AtuA-like ferredoxin-fold domain-containing protein: VH/VL binder mutants

The target is an AtuA-like ferredoxin-fold domain-containing protein, and the binder is an antibody Fv made of a VH and a VL chain. Structures and binding outcomes alike are predictions from modelled complexes, not measurements. Residues are numbered sequentially along each chain.

Target sequence: MKKIQLKKIAHARSGDKGDSSNVGLIAYKQEYYPILCAQVTPEAVRRHFSKIANGPVDRYEVPNLLALNFIIHDSLGGGGTESLKTDAQGKTHGMGLLEMEIEVPDDLIVA

Starting design: VH: QVQLQQSGPELEKPGASVKISCKASGYTFTNYLMNWVKQSHGKSLEWIGLIIIQGGYTSYNQKFRGKATLTVDKSSSTAYMDLLSLTSEDSAVYFCARQKPSEEYIDYWGSGTPVTVSS VL: DIELTQSPAIMSASPGEKVTMTCSASSSVFSIHWYQQKSGTSPKRWIYDTSKLASGVPGRFSGSGSGNSYSLTISSVEAEDDATYYCQQGEGLRITFGSGTKVEIK

Computed backbone of the complex, before any changes:
């Protein structure tokens, strides 16, 4: 197994609704999707955002789009807008999620 | 109705190999992870590794790299573990154990396969 | 690798007693899961996500903790609770089990 950041095998999109963040994580290739499903668990996402989110994380699978959709509850300090939120460095939750490291097979070919 | 039915007891000599099967029923086999766990003499549980069935990707405990090999046959909904170069230290009960990909725990355990390696 | 240390290794209790066992992690973890195994049987999921009881688990069982320290408590033990209890963590596609706590009911 080797460590890579999610951005090597996926892209992400962010949106906010109420005090929650909606993050889509989309695999670049079909072969990457089972790896994302097994490693980017609701608990892994909660750990990754533990400094800015206080609520549970829900995960929805959208296999026909090679996607995982996350609802990150209580992540916006009570803000109720549909606009994107960023951290102090201008990073959206999607950009932040792509920095997560996961382990993949040594022989997995990444872009 | 979830069942993980494992193959029966094995008695082997040192240096031999064994292949243990775990037949799944009552759910969609390819939607889950399959773990393998060693239990020595009814005491400690040691995680051997897992297979991400849908992709065929494996993750091993470093202690068991080169000892154990995990495979699946999707058409028969069966997971396999090969143990190589058996020694008396491999004598244990071996469990297959199902894990939902969204969770970080085992939800169902197999029936167990005792392996005895004679000295 | 995260190591889980369970304490005590073995304990005895009489019916009706309260028992508590601990699971200590070598590094902070976000959740601990627990399994019950009776002699000669496969383990069963017992407590998951630290404090949630699996289906069919009696209400006398509870789980708690955070960070490095977690516990399983039986408020009033019964004879059927005679078993070994294992804690587990599962971060990063790696599972670690504790050494187990054997509860003997007298």

In the starting model, the binder sits mainly on target helix residues between Glu31 and Arg47. VH Leu33 and Ile52 pack against target Ala38, and Ile52 also meets target Pro34, as does VH Gln54. VH Tyr57 hydrogen-bonds to the backbone of target Glu31 and packs on Ile35, Pro105 and Leu108. In CDR-H3, VH Pro101 covers target Cys37, while VH Glu104 hydrogen-bonds to Thr41, lies against Glu43 and forms a salt bridge with Arg47. On the other chain, VL Phe30 packs on target Arg46, Arg47 and Ser50, VL Glu91 pairs with Arg47, VL Leu93 rests on Ala38 and Gln39, and VL Arg94 pairs with Glu103.

Each mutant below is compared with the parent sequence, meaning the best design so far.

1. Incorporating VH p.Tyr105Ser is predicted to reduce affinity. This CDR-H3 residue has no steady contact with the target, either as tyrosine or as serine. The change removes a large aromatic ring, but the contacts do not show why that matters. The parent sequence stays as it was.

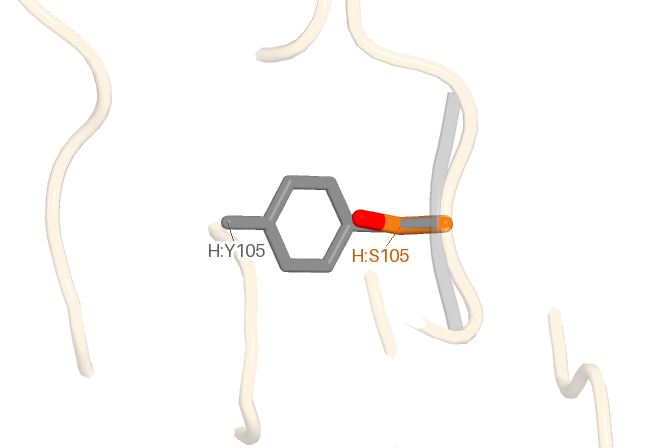
Close-up of VH p.Tyr105Ser, with the old side chain in gray and the new one in orange; no target residue, which would be blue, is close enough to be drawn. Only one of the repeated predictions is pictured each time, with dashes for its possible hydrogen bonds; only those that persist from model to model count as bonds in the text.

2. Swap in VH p.Gly55Ser and the binder ends up, by prediction, a much weaker binder. Gly55 in CDR-H2 only grazes target Pro34, and with serine the model no longer settles on a reliable placement. Even a small side chain may be too much here. The change is dropped.

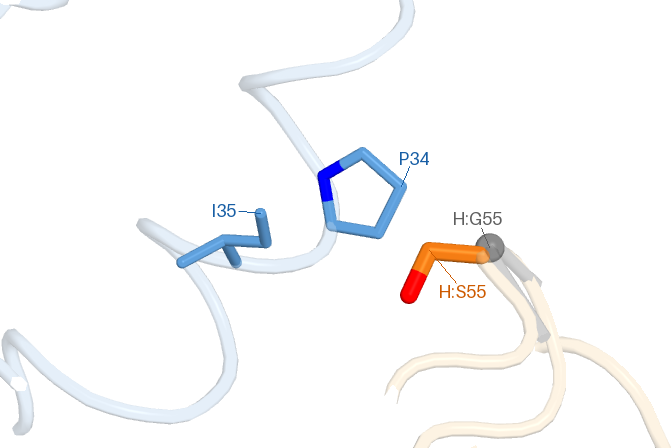
Close-up of VH p.Gly55Ser laid onto the earlier design's pose, near target Pro34 and Ile35.

3. Under the VH p.Leu33Val variant, interaction with the target is predicted to be essentially unaffected. Leu33 in CDR-H1 packs on target Ala38; the shorter valine packs on Pro34 instead, and the binder shifts. VH Thr30 and Asn31 gain hydrogen bonds to target Gln30, while VH Tyr57 loses its bond to the Glu31 backbone. These gains and losses may roughly cancel. The parent sequence is kept.

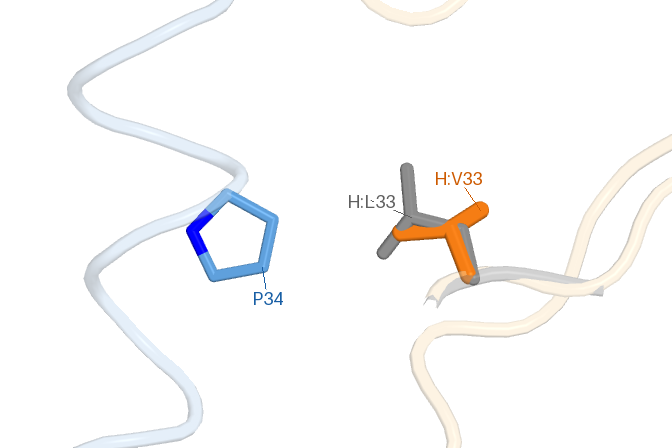
Close-up of VH p.Leu33Val with the old binder laid onto the new pose, near target Pro34.

4. Incorporating VH p.Ile52Glu is predicted to reduce affinity greatly. Ile52 in CDR-H2 packs on target Pro34 and Ala38, and the glutamate mutant has no trustworthy pose. A likely reason is that a charged side chain is a poor replacement for a greasy one against these two nonpolar residues. The change is not carried forward.

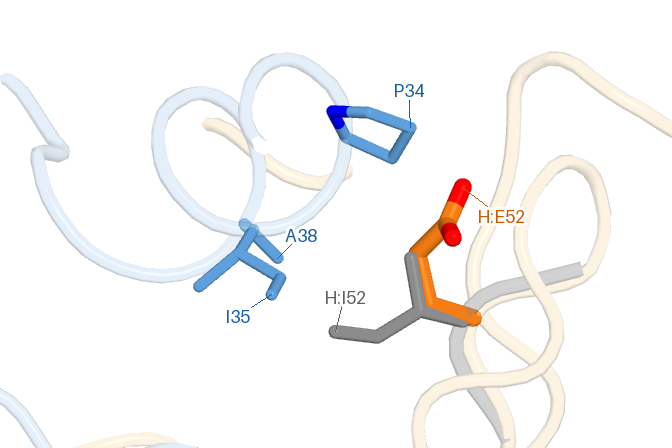
Close-up of VH p.Ile52Glu laid onto the earlier design's pose, near target Pro34, Ile35 and Ala38.

5. Swap in VH p.Gly55Thr and the binder ends up a much weaker binder in the prediction. The glycine makes only a slight contact with target Pro34, and threonine leaves the model without a dependable pose, as serine does. Both results fit a spot with little room for any side chain. The parent sequence still stands.

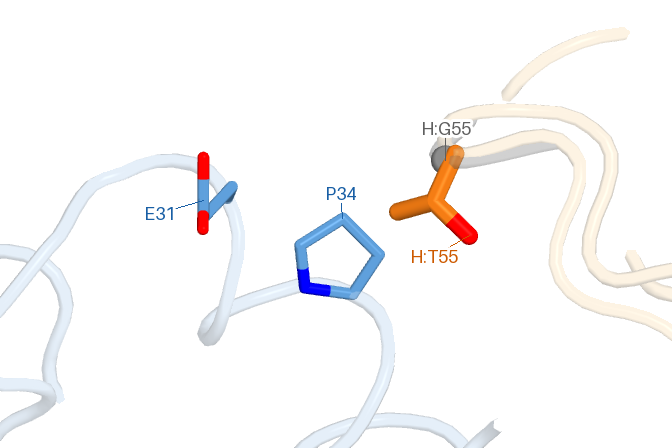
Close-up of VH p.Gly55Thr laid onto the earlier design's pose, near target Glu31 and Pro34.

6. Under the VH p.Ile53Val variant, interaction with the target is predicted to be favoured. Residue 53 in CDR-H2 has no steady target contact before or after, but its neighbours move as the pose shifts. VH Ile52 now packs on target Ile35 and VH Gln54 on Gln30 and Glu31, while VH Leu33 and Ile52 leave Ala38 and Gln54 leaves Pro34. Why this exchange should help is not clear from the contacts. The mutant becomes the parent sequence.

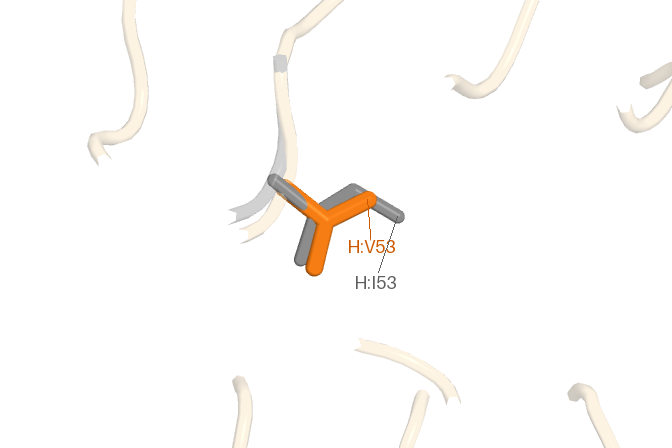
Close-up of VH p.Ile53Val with the old binder laid onto the new pose; no target residue is close enough to be drawn.

7. Incorporating VH p.Gln54Leu + VH p.Ile106Pro is predicted to boost affinity. Leu54 packs on target Gln30 and Glu31 just as Gln54 does, and residue 106 in CDR-H3 has no steady target contact in either form. The listed contacts therefore do not explain the gain, and it cannot be assigned to one change or the other. Both are carried forward.

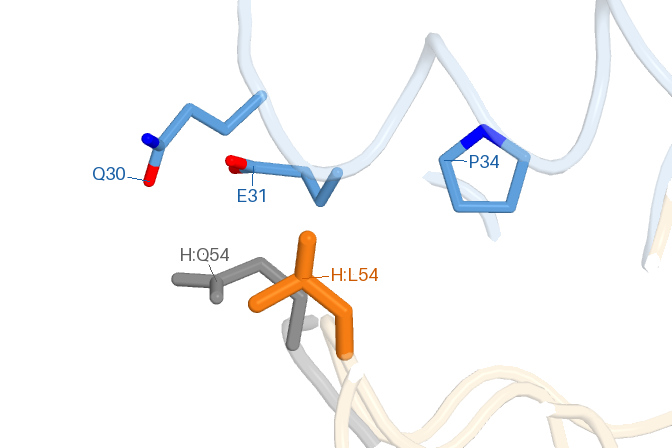
Close-up of VH p.Gln54Leu, from the double mutant, near target Gln30, Glu31 and Pro34.

8. Swap in VL p.Phe30Val + VL p.Leu93Lys and the binder ends up, as modelled, a much weaker binder. Phe30 in CDR-L1 packs on target Glu43 and Arg47, and Leu93 in CDR-L3 on Met1, Ala38 and Gln39. The double mutant has no reliable pose. Losing the aromatic ring and placing a charge beside nonpolar Met1 and Ala38 could each hurt, but the two effects are not separated. Both changes are dropped.

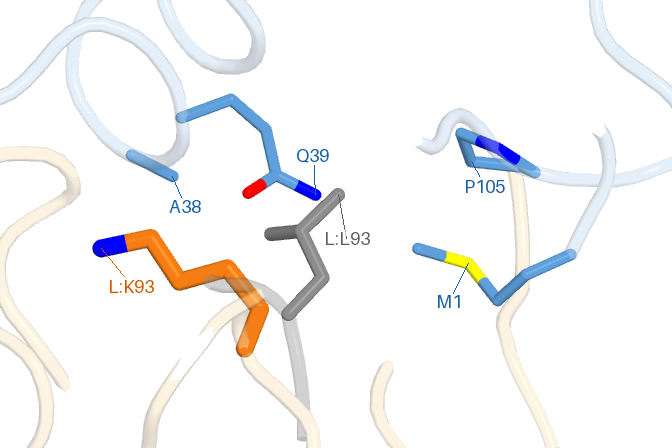
Close-up of VL p.Leu93Lys, from the double mutant, laid onto the earlier design's pose, near target Met1, Ala38, Gln39 and Pro105.

9. Under the VL p.Gly90Lys variant, interaction with the target is predicted to be favoured. Gly90 in CDR-L3 has no steady target contact, whereas Lys90 lightly touches Ala38, Thr41 and Arg47. The pose shifts too: VH Leu33 and Ile52 return to target Ala38, and VH Tyr57 regains its bond to the Glu31 backbone, while Ile52 leaves Ile35 and VH Leu54 leaves Gln30 and Glu31. The long lysine may help by reaching the target where glycine cannot. This mutant is the new parent sequence.

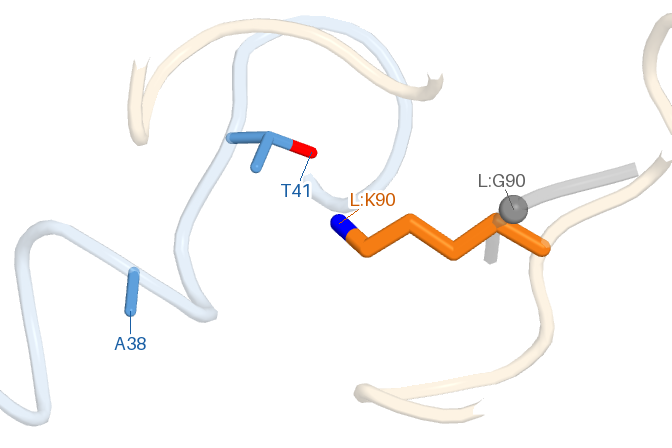
Close-up of VL p.Gly90Lys with the old binder laid onto the new pose, near target Ala38 and Thr41.

10. Incorporating VH p.Leu54Glu is not expected to alter affinity noticeably. In the current pose Leu54 packs on target Pro34, and glutamate does the same. The position seems to accept a charged side chain as long as that contact survives. The parent sequence is unchanged.

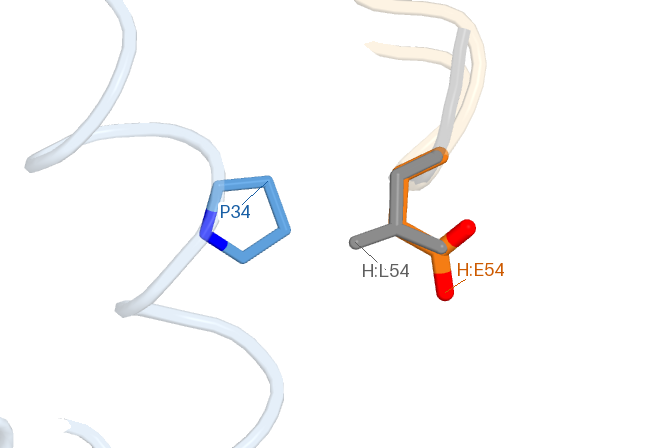
Close-up of VH p.Leu54Glu near target Pro34.

11. Swap in VH p.Leu54Ile and the binder ends up binding much like the parent sequence, according to the prediction. Isoleucine, a nonpolar residue of the same size, keeps the packing on target Pro34, so little changes. Leucine stays in place.

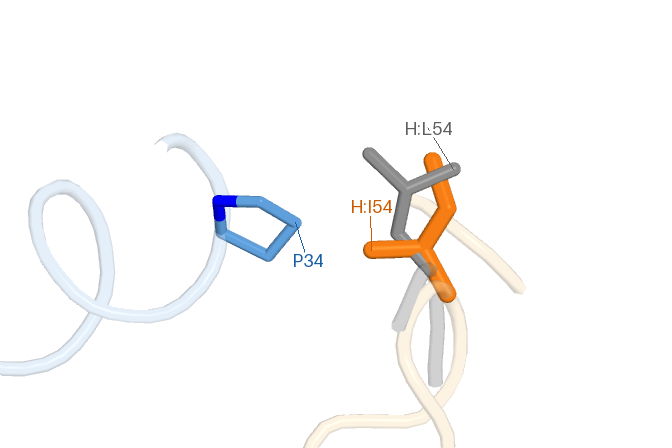
Close-up of VH p.Leu54Ile near target Pro34.

12. Under the VH p.Ile52Leu variant, interaction with the target is predicted to be disfavoured. Ile52 packs on target Pro34 and Ala38; leucine keeps Ala38 but trades Pro34 for Ile35. VH Leu33 also loses Ala38, though VH Pro101 gains it. Since the two side chains are equal in size and both nonpolar, shape may be what counts. The change is dropped.

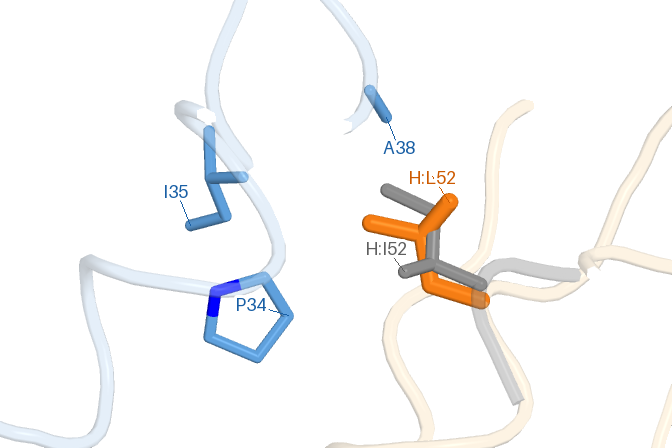
Close-up of VH p.Ile52Leu near target Pro34, Ile35 and Ala38.

13. Incorporating VH p.Ile52Trp + VL p.Arg94Lys is predicted to reduce affinity greatly. Trp52 touches more of the target than Ile52 does, adding Ile35 and Pro105 to Pro34 and Ala38. The pose shifts, however: VH Leu33 leaves Ala38 and VH Tyr57 loses its bond to the Glu31 backbone. In CDR-L3, Arg94 has a salt bridge with target Glu103, while Lys94 only brushes Met1. The bulky ring and the lost salt bridge are both plausible causes, and the pair does not separate them. Neither change is kept.

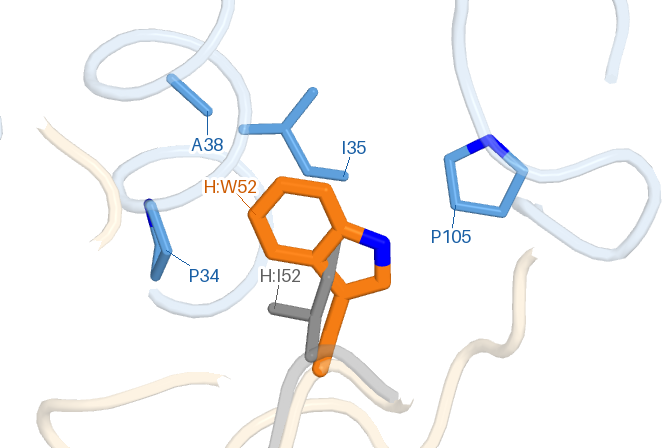
Close-up of VH p.Ile52Trp, from the double mutant, with the old binder laid onto the new pose, near target Pro34, Ile35, Ala38 and Pro105.

14. Swap in VL p.Ser31Phe and the binder ends up a weaker binder, by prediction. Ser31 in CDR-L1 hydrogen-bonds to target Glu43; phenylalanine packs on that residue without the bond, and VH Glu104 loses its packing on Thr41. A nonpolar ring is probably a poor partner for an acidic side chain. The parent sequence is retained.

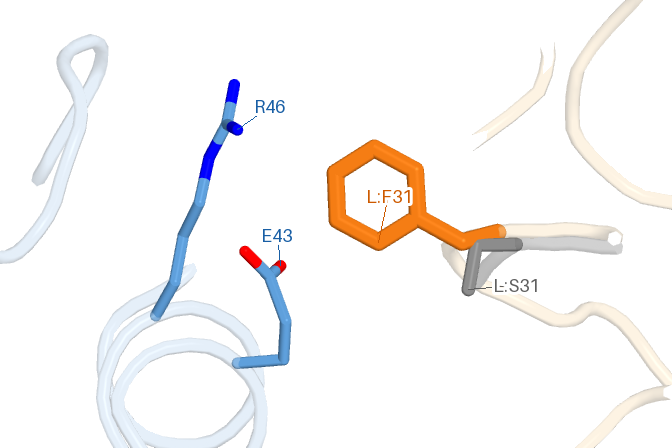
Close-up of VL p.Ser31Phe near target Glu43 and Arg46.

15. Under the VH p.Tyr57Ile variant, interaction with the target is predicted to be about the same. Tyr57 in CDR-H2 hydrogen-bonds to the Glu31 backbone and packs on target Ile35 and Pro105. Isoleucine gives up the bond but keeps both packing contacts, which may be what matters more here. Tyrosine remains.

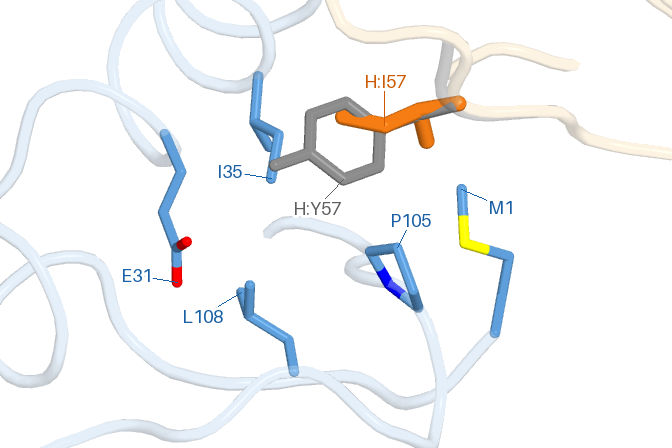
Close-up of VH p.Tyr57Ile near target Met1, Glu31, Ile35, Pro105 and Leu108.

16. Incorporating VL p.Lys90Asn is predicted to reduce affinity greatly. Lys90 lightly touches target Ala38, Thr41 and Arg47, while asparagine has no steady contact, probably because it is shorter. VL Ser31 also loses its hydrogen bond to Glu43. VH Glu104 no longer sits close to the like-charged Glu43, but that relief does not make up for the rest. Lysine is kept.

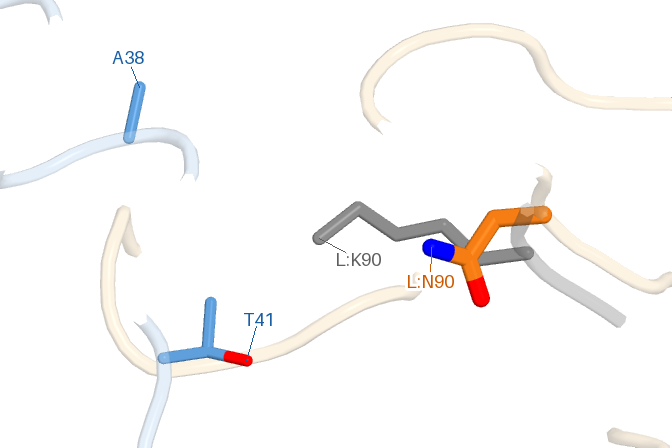
Close-up of VL p.Lys90Asn near target Ala38 and Thr41.

17. Swap in VL p.Ser31Trp and the binder ends up, in the prediction, a much weaker binder. As with phenylalanine, the ring packs on target Glu43 but serine's hydrogen bond is gone. A large aromatic group again looks like a poor exchange for a small polar one. The parent sequence stands.

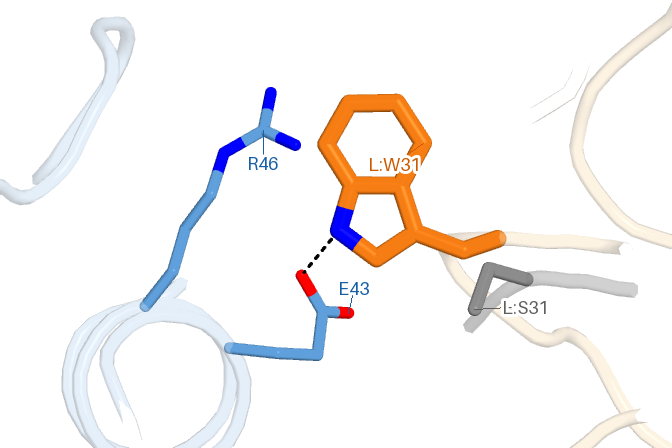
Close-up of VL p.Ser31Trp near target Glu43 and Arg46.

The best design overall is therefore the mutant from paragraph 9, which carries VH p.Ile53Val + VH p.Gln54Leu + VH p.Ile106Pro + VL p.Gly90Lys. It is predicted to bind far better than the starting design, and its modelled interface is confident.

Final design: VH: QVQLQQSGPELEKPGASVKISCKASGYTFTNYLMNWVKQSHGKSLEWIGLIIVLGGYTSYNQKFRGKATLTVDKSSSTAYMDLLSLTSEDSAVYFCARQKPSEEYPDYWGSGTPVTVSS VL: DIELTQSPAIMSASPGEKVTMTCSASSSVFSIHWYQQKSGTSPKRWIYDTSKLASGVPGRFSGSGSGNSYSLTISSVEAEDDATYYCQQKEGLRITFGSGTKVEIK

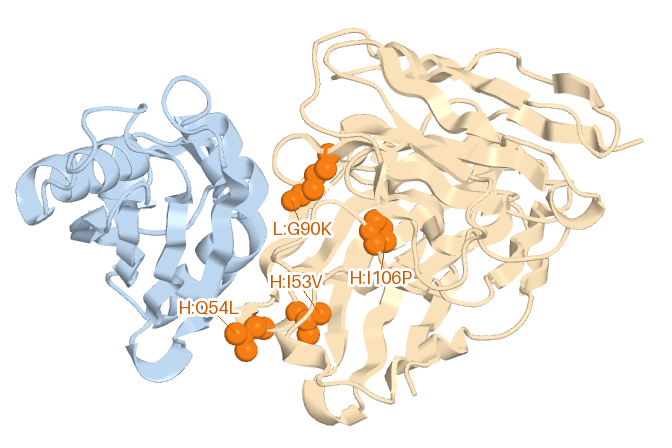
The whole final complex, with the target in pale blue, the binder in pale orange and the side chains that differ from the start as orange spheres.

What this target wants from a binder

The predictions favor a nonpolar CDR-H2 surface against target Pro34, Ile35 and Ala38. VH 52 is the most demanding position there: isoleucine is preferred, leucine is weaker and glutamate much weaker, while tryptophan fails only in company with another change. VH 55 is best left as glycine. VH 54 is tolerant, with leucine, isoleucine and glutamate predicted to be about equal, and VH 33 accepts leucine or valine. At VH 57, packing on Ile35 and Pro105 appears to suffice, with or without the hydrogen bond.

On the VL side, a small polar serine at 31 suits target Glu43 better than a large aromatic ring, and a long lysine at 90 is favored over glycine or asparagine. The models also support keeping Phe30 and Leu93 together, and Arg94 opposite Glu103, although those positions were changed only in pairs.

Some residues matter without touching the target. VH Tyr105 is worth keeping and VH Val53 is favored over isoleucine, while proline at VH 106 comes with a gain it shares with Leu54. VH Pro101 and Glu104 contact the target but were never varied, so their worth is untested. Glu104 and VL Asp49 both lie near the like-charged Glu43 in the final model, which makes further acidic side chains there look unpromising, though no mutant tests this.